# Shaping a minibinder for an Enterococcus GW dipeptide domain-containing protein

The target was a GW dipeptide domain-containing protein from an unclassified Enterococcus.

Target sequence: MANTRVTVEIQKYKMLHKDQKYSVDTLPWGMSGYVKKANSKDYAGKVIKLTQQAGPYYYSPDLKGWIDYKALDTVEKINQALTIKNGGYQINPLPWYQGVPVLGNTKDNIGKKVTATGKKGGYYYISNLGWIDHRAF

Starting binder: MKLKELKKLILEKFNISEEEFKDFSKKYFTEEFKGSSIPKSKKEVKEYLEKYFFDPDDTEEEKEQNELYLFLMYDAYLETKKQ

Predicted starting complex, target first:
């Protein structure tokens, strides 16, 4: 596998920032010869799949192009120890969104001691699991 | 992988020249940091990445790749200042 470090293969879902606007380009960095396909504002608040990363740029098959990381919605960074106490909550790739693949359920994780590394509204990002409603703790 | 080797592969992958990479790197740092806030060293670039760039769901590979890219871009930006 030659040259895996030029791009990183990823599988994540992100929401486009509802107020920011960035070009969606056929090449990262707005390089000479690129073709602007769209503007992120045209997809504001939509959930997109990201499949590759090249430094500060992400490729999305939903957009069919590359977009700057700043076009993506932000989350609060935290570092908090928690224990999963309540089942029945989805483990999601995004804090509030339905309609993307569910990663698991807290029913299968009761008693697990975990670290929350992100926060958005009433949701925590749990390292190695995903986004979980705060009521699971 | 050494930074020099990675730079060569990036230029080949995206079919860009050394001069284009320098120009984009200069634009990136001048626009991202708005003048006097431009990092004065790779240590400051790394501090910026840790604070503002990385998301909680980034893997170590994603973080390392971002760091390597930003270091290459910073070196290229510095080359534009020597001329």
């Amino acid at each position: 596998m030659a040259n895996t470090r030029v791009t990183v293969e990823i599988q994540k879902y992100k929401m486009l920032h509802k107020d920011q606007k960035y070009s969606v380009d056929t090449l990262p960095w707005g390089m000479s010869g690129y073709v602007k396909k769209a503007n992120s504002k045209d997809y504001a608040g939509k959930v997109i799949k990201l499949t590759q990363q090249a430094g500060p740029y992400y490729y999305s098959p939903d957009l069919k192009g590359w977009i700057d990381y700043k076009a993506l919605d932000t989350v609060e960074k935290i570092n908090q120890a928690l224990t999963i106490k309540n089942g029945g909550y989805q483990i999601n790739p995004l804090p509030w969104y339905q309609g993307v693949p569910v990663l698991g359920n807290t029913k299968d994780n009761i008693g697990k001691k975990v670290t929350a590394t992100g926060k958005k509204g009433g949701y925590y990002y749990i390292s190695n699991l995903g986004w979980i409603d705060h009521r699971a703790f | 992988m050494k930074l020099k080797e990675l730079k060569k592969l990036i230029l080949e992958k995206f079919n860009i020249s050394e001069e284009e990479f320098k120009d984009f790197s200069k634009k990136y740092f001048t626009e991202e940091f708005k003048g006097s806030s431009i990092p004065k060293s790779k240590k400051e670039v790394k501090e910026y990445l840790e604070k503002y760039f990385f998301d909680p769901d980034d893997t170590e590979e994603e973080k390392e790749q971002n760091e390597l890219y930003l270091f290459l871009m910073y070196d290229a930006y510095l080359e534009t200042k020597k001329q």

All structures and binding outcomes described here were computed, and none was measured.

## Glutamates in helices 4 and 2

The first step, E62D, shortened a helix 4 glutamate that lay against target I10 and formed a salt bridge with target K12. Predicted binding was reduced. D62 touched target V8 instead, suggesting that aspartate had the charge for the bridge but lacked the reach.

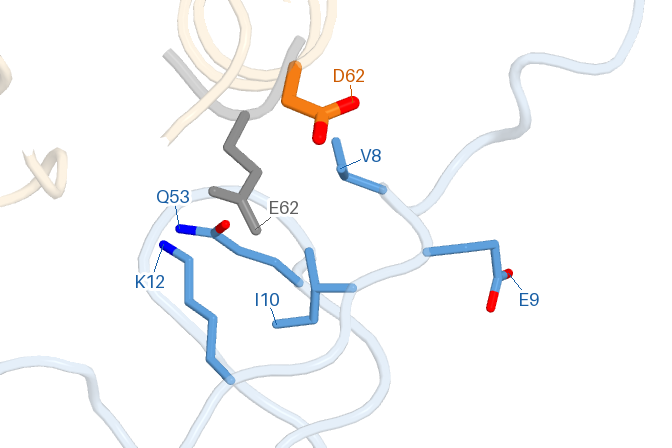
E62D near target V8, I10 and K12, with the old side chain gray, the new one orange and target residues blue. The close-ups each come from a single predicted structure, whose polar contacts are dashed; a bond that most other predictions lack is treated as absent in the text.

In helix 2, E32L replaced the salt-bridge partner of target K70. Predicted binding was essentially unchanged, and the starting design remained the baseline. Leucine only grazed target Y69 and K70, so the bridge probably contributed little, or new contacts elsewhere offset its loss.

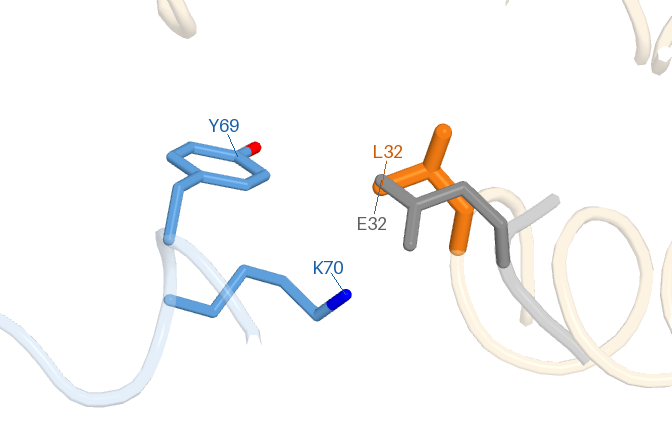
E32L beside target Y69 and K70.

## Along helix 1

F14Y added a hydroxyl to a ring resting on target P28, W29, M31 and A54. The mutation was expected to make little difference and was not kept. Tyrosine met target V6, L27, P28 and W29, a largely nonpolar surface that apparently accepted either ring.

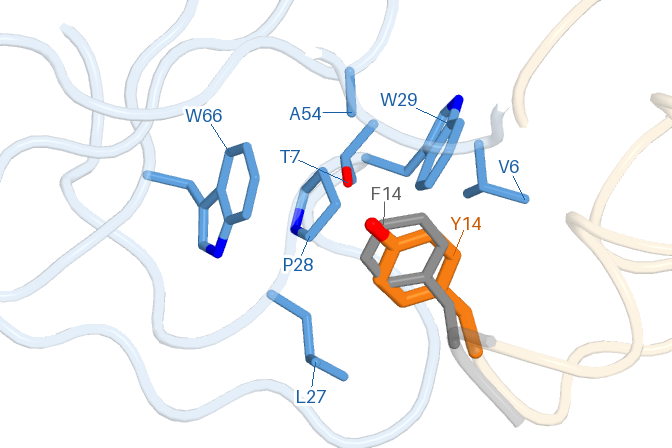
F14Y among target V6, L27, P28 and W29.

I10L moved the branch point of a binder side chain touching target V6 and W29. Predicted affinity stayed about level, leaving the baseline in place. Leucine kept only the V6 contact, but a new hydrogen bond between binder E20 and target S32 may have compensated.

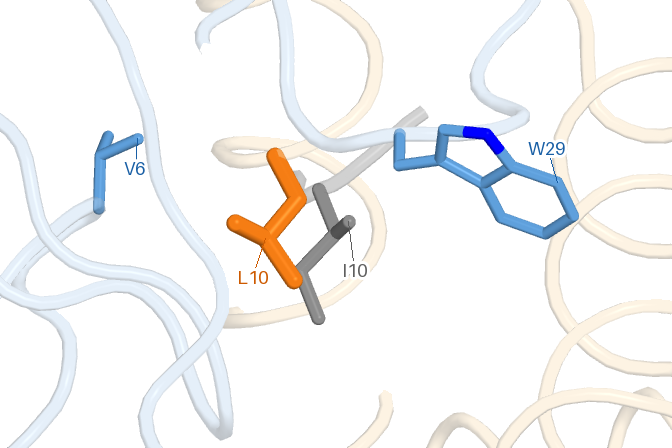
Binder I10L with target V6 and W29.

K13I exchanged a lysine lying against target V6 for a branched hydrophobic residue. The result was a poorer predicted binder. Isoleucine still touched V6, but binder F14 lost target A54, and binder Q65 lost its hydrogen bond to target G55. The cost may therefore have been indirect.

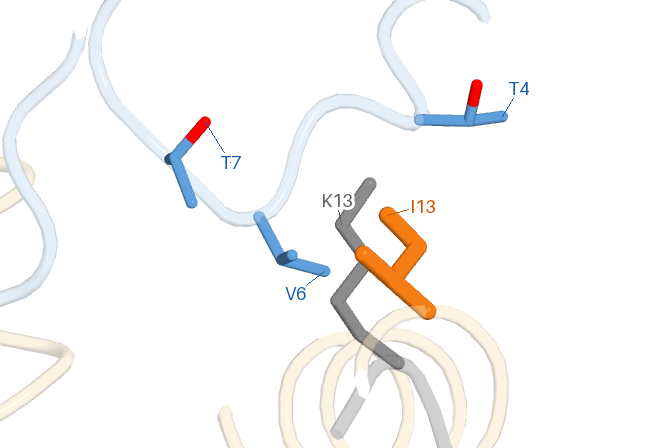
K13I near target T4, V6 and T7.

## Helices 3 and 4

Y52E/Q65F changed both helices at once. In helix 3, Y52 had only brushed target K77; in helix 4, Q65 had touched target V8 and hydrogen-bonded to the backbone of target V6, Q53 and G55. The pair was expected to enhance affinity and became the baseline. E52 made only glancing contacts, whereas F65 lay along target V6, T7 and V8. Burying a ring there may have outweighed the lost hydrogen bonds, although neither mutation was tested alone.

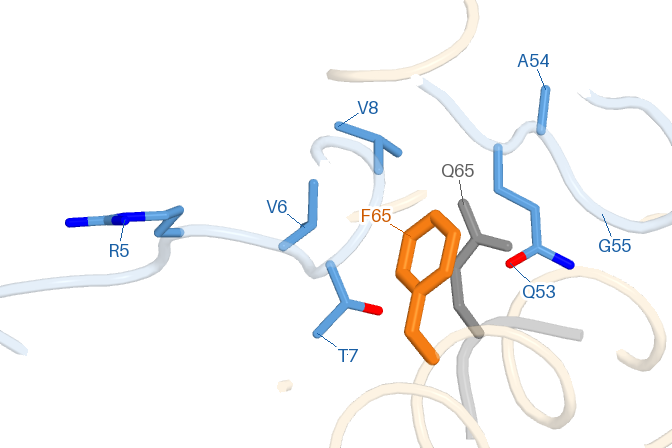
Q65F with target V6, T7, V8, Q53 and G55.

Next, E50Q removed the charge from a helix 3 residue whose backbone hydrogen-bonded to target K77. Predicted binding hardly moved, so E50 stayed. Glutamine scarcely reached K77, which suggested that this particular bond was dispensable.

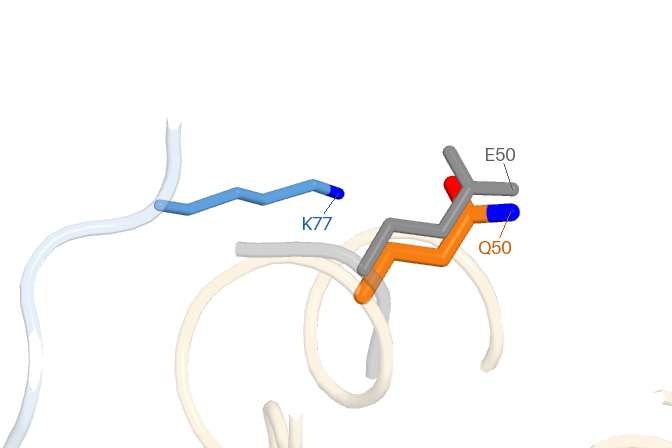
E50Q beside target K77.

N66Y put a large ring in helix 4, where asparagine had hydrogen-bonded to target Q53. This was expected to hurt binding. Tyrosine leaned on target Q53 and G55 and bonded to target Y58 instead. Those contacts apparently could not replace a compact amide paired with Q53.

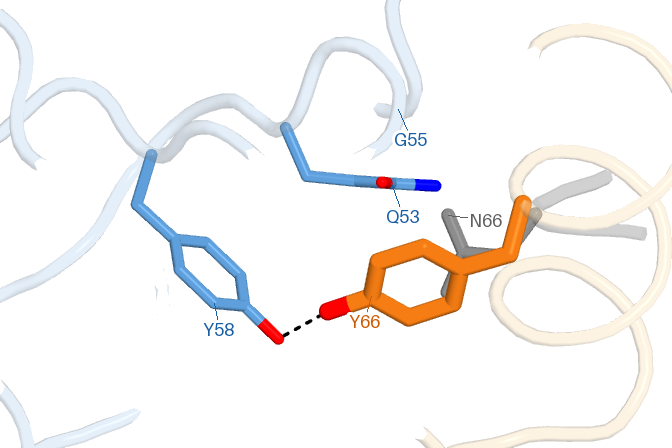
N66Y among target Q53, G55 and Y58.

## The face of helix 2

F24L/L70V shrank two binder side chains. F24 in helix 2 had nestled among target P28, W29, G30, M31 and Y57, while L70 in helix 4 had skimmed target G55 and P56. Predicted binding was greatly reduced. L24 reached only G30 and M31, and V70 had no lasting contact. Losing the ring's broad coverage was a plausible cause, though the two effects could not be separated.

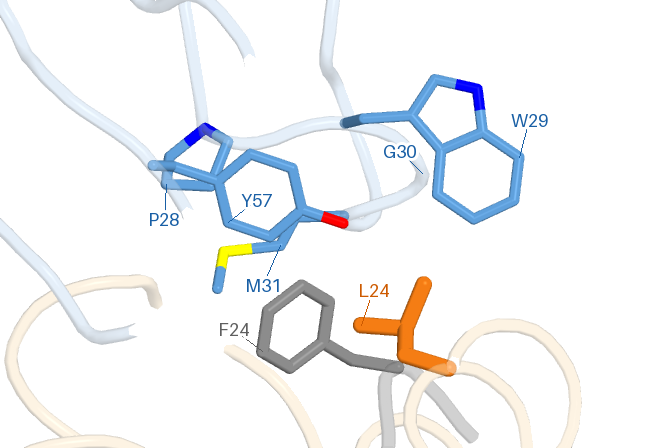
F24L against target P28, W29, G30, M31 and Y57.

A turn away, E20L replaced a glutamate that touched and hydrogen-bonded to target S32. The mutation was expected to reduce affinity. Leucine found no steady partner, and binder F24 lost target P28 and G30. The bond to serine, impossible for a leucine side chain, may have helped seat this helix.

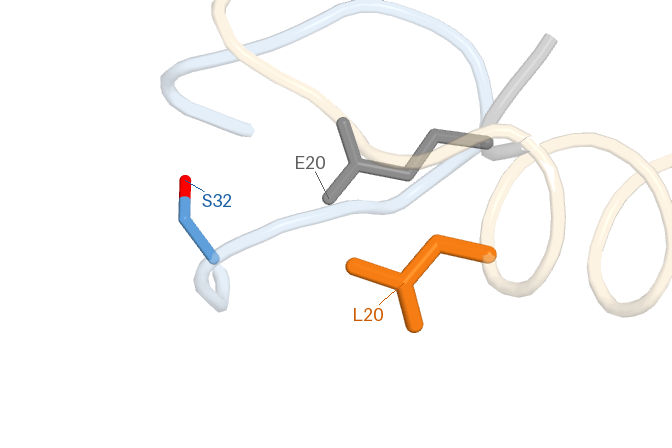
E20L beside target S32.

## The end of helix 3 and its loop

F53I/P56K altered binder F53, which rested on target G55, P56 and Y69, and the binder's own P56. That loop proline touched target V75, T117, G118 and Y125, with a backbone hydrogen bond to T117. The variant was a far poorer predicted binder. I53 retained only target Y69, K56 made no steady contact, and nearby backbone bonds to target K77 disappeared. Either mutation could have loosened this segment.

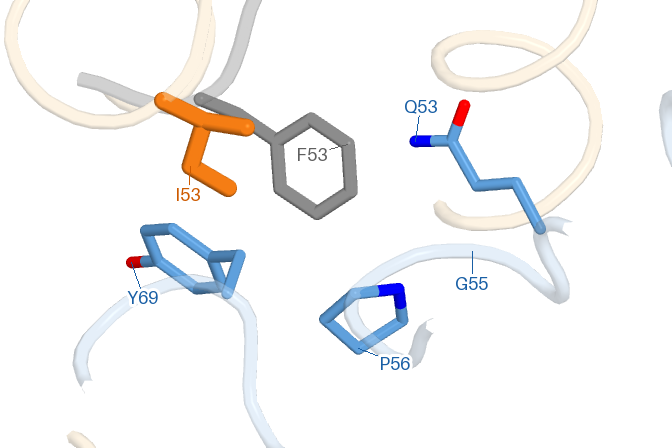
F53I near target G55, P56 and Y69.

P56Y, made alone, placed an aromatic ring at the same loop position, facing target V75, T117, G118 and Y125. Predicted binding was improved, and the mutation joined the baseline. Tyrosine preserved the backbone bond to T117 and contact with V75, G118 and Y125, while also reaching target W131. Binder D57 gained a backbone bond to target K12. The larger ring probably filled this partly aromatic patch more completely.

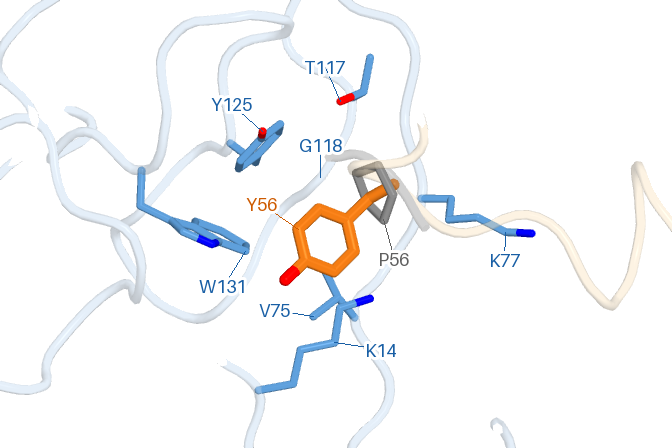
Binder P56Y among target V75, T117, G118, Y125 and W131.

F53W enlarged the helix 3 ring that sat on target G55, P56 and Y69. Predicted affinity fell. Tryptophan touched the same residues, but binder I16, F24 and Y28 lost target M31, P28 and Y57, respectively. The extra bulk may have shifted the binder away from that neighboring patch.

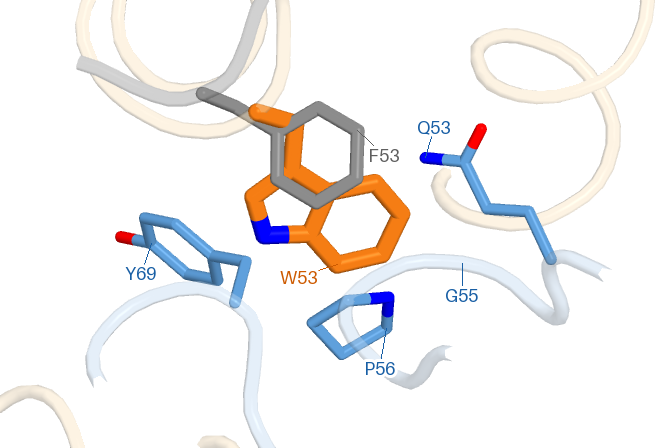
F53W against target G55, P56 and Y69.

## Across helix 2, the loop and its flanking helices

E31M made a helix 2 residue touching target W29 nonpolar. It was expected neither to help nor to hurt appreciably, and was not carried forward. Methionine also lay against W29, so that contact seemed not to depend on charge.

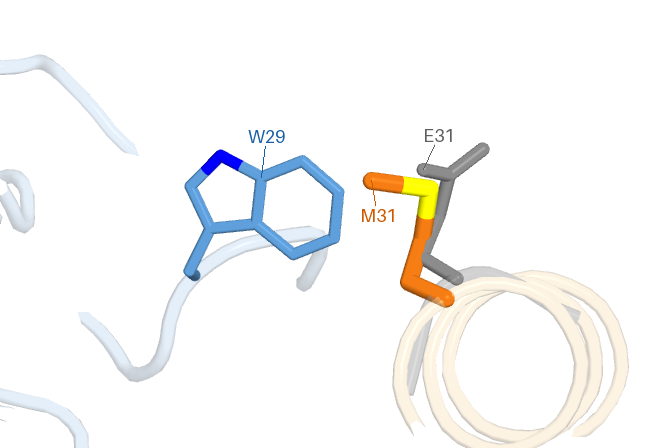
Binder E31M beside target W29.

F24N/D57E made the residue covering target P28 to M31 and Y57 small and polar, and lengthened a loop aspartate. That aspartate had touched target Y125, formed salt bridges with target K12 and K14, and bonded to K12 through its backbone. Predicted binding dropped sharply. N24 hardly met its patch, while E57 kept the K14 bridge but lost the bridge and hydrogen bond to K12. Both losses plausibly mattered, in unknown proportions.

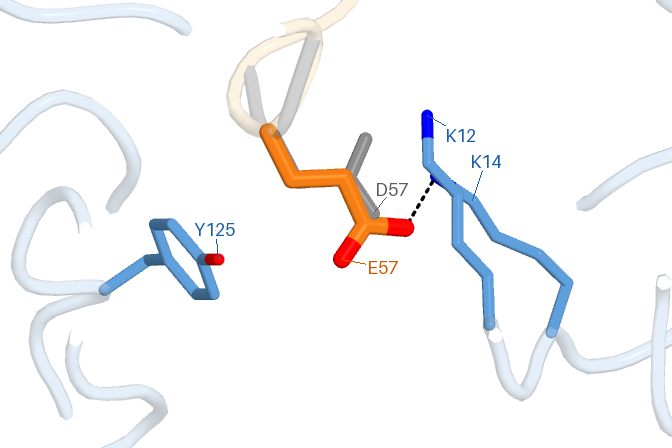
D57E with target K12, K14 and Y125.

E20I/N66L put hydrophobic residues where binder E20 had hydrogen-bonded to target S32, and binder N66 to target Q53 and the G55 backbone. Together they were expected to reduce affinity greatly. The new side chains still touched those partners but could not hydrogen-bond. As with E20L and N66Y, this suggested that the original polar pairings mattered more than contact alone.

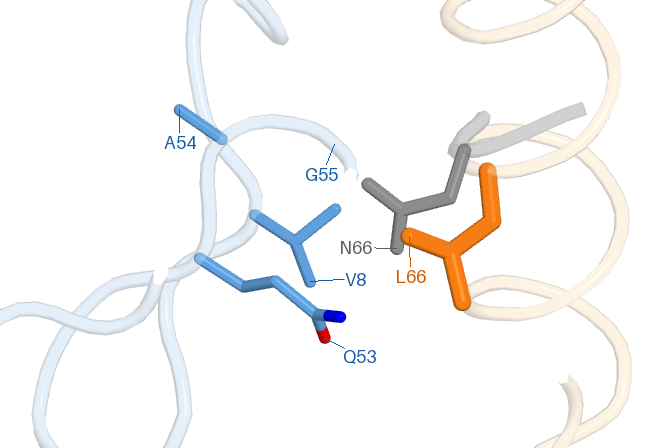
N66L near target Q53, A54 and G55.

F53I/Y56P removed the binder ring on target G55, P56 and Y69, and restored proline where tyrosine had reached target Y125 and W131. This gave a much poorer predicted binder. I53 again held only target Y69, and proline touched target V75, K77, T117 and G118 but neither aromatic residue. Undoing P56Y probably explained part of the drop, with the smaller residue at 53 likely adding to it.

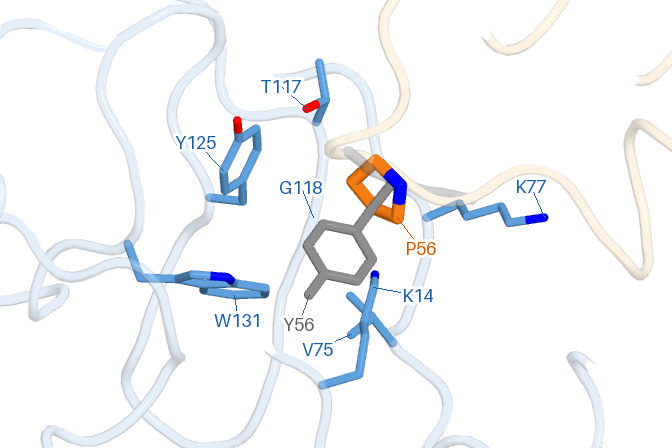
Binder Y56P with target V75, K77, T117, Y125 and W131.

## What the target wants from a binder

The best design carried Y52E/P56Y/Q65F and was a far better predicted binder than the start.

Final binder: MKLKELKKLILEKFNISEEEFKDFSKKYFTEEFKGSSIPKSKKEVKEYLEKEFFDYDDTEEEKEFNELYLFLMYDAYLETKKQ

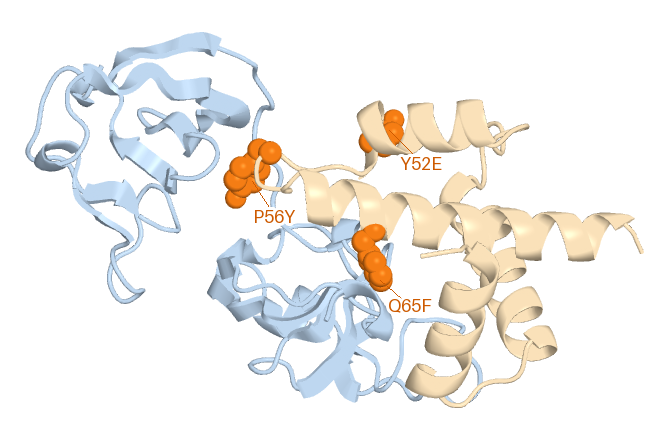
The final complex, with the target pale blue, the binder pale orange and side chains that differ from the start as orange spheres.

The predictions favored aromatic binder residues on the target's less polar patches. The clearest cases were Y56 against target V75, Y125 and W131, and F53 against target G55, P56 and Y69. F24 over target P28 to M31, and F65 along target R5 to V8, were supported only by paired mutations.

Around those rings, the predictions favored polar binder residues of suitable reach: E20 for target S32, N66 for target Q53 and G55, E62 for target K12, and probably D57 for target K12 and K14. Lysine was also preferred to isoleucine at binder position 13, while positions 10, 14, 31, 32 and 50 tolerated the mutations tried.

The modelled outcomes argued against shortening E62, making positions 20 or 66 hydrophobic, and enlarging F53 to tryptophan. They also disfavored every variant that removed an aromatic ring from position 24, 53 or 56.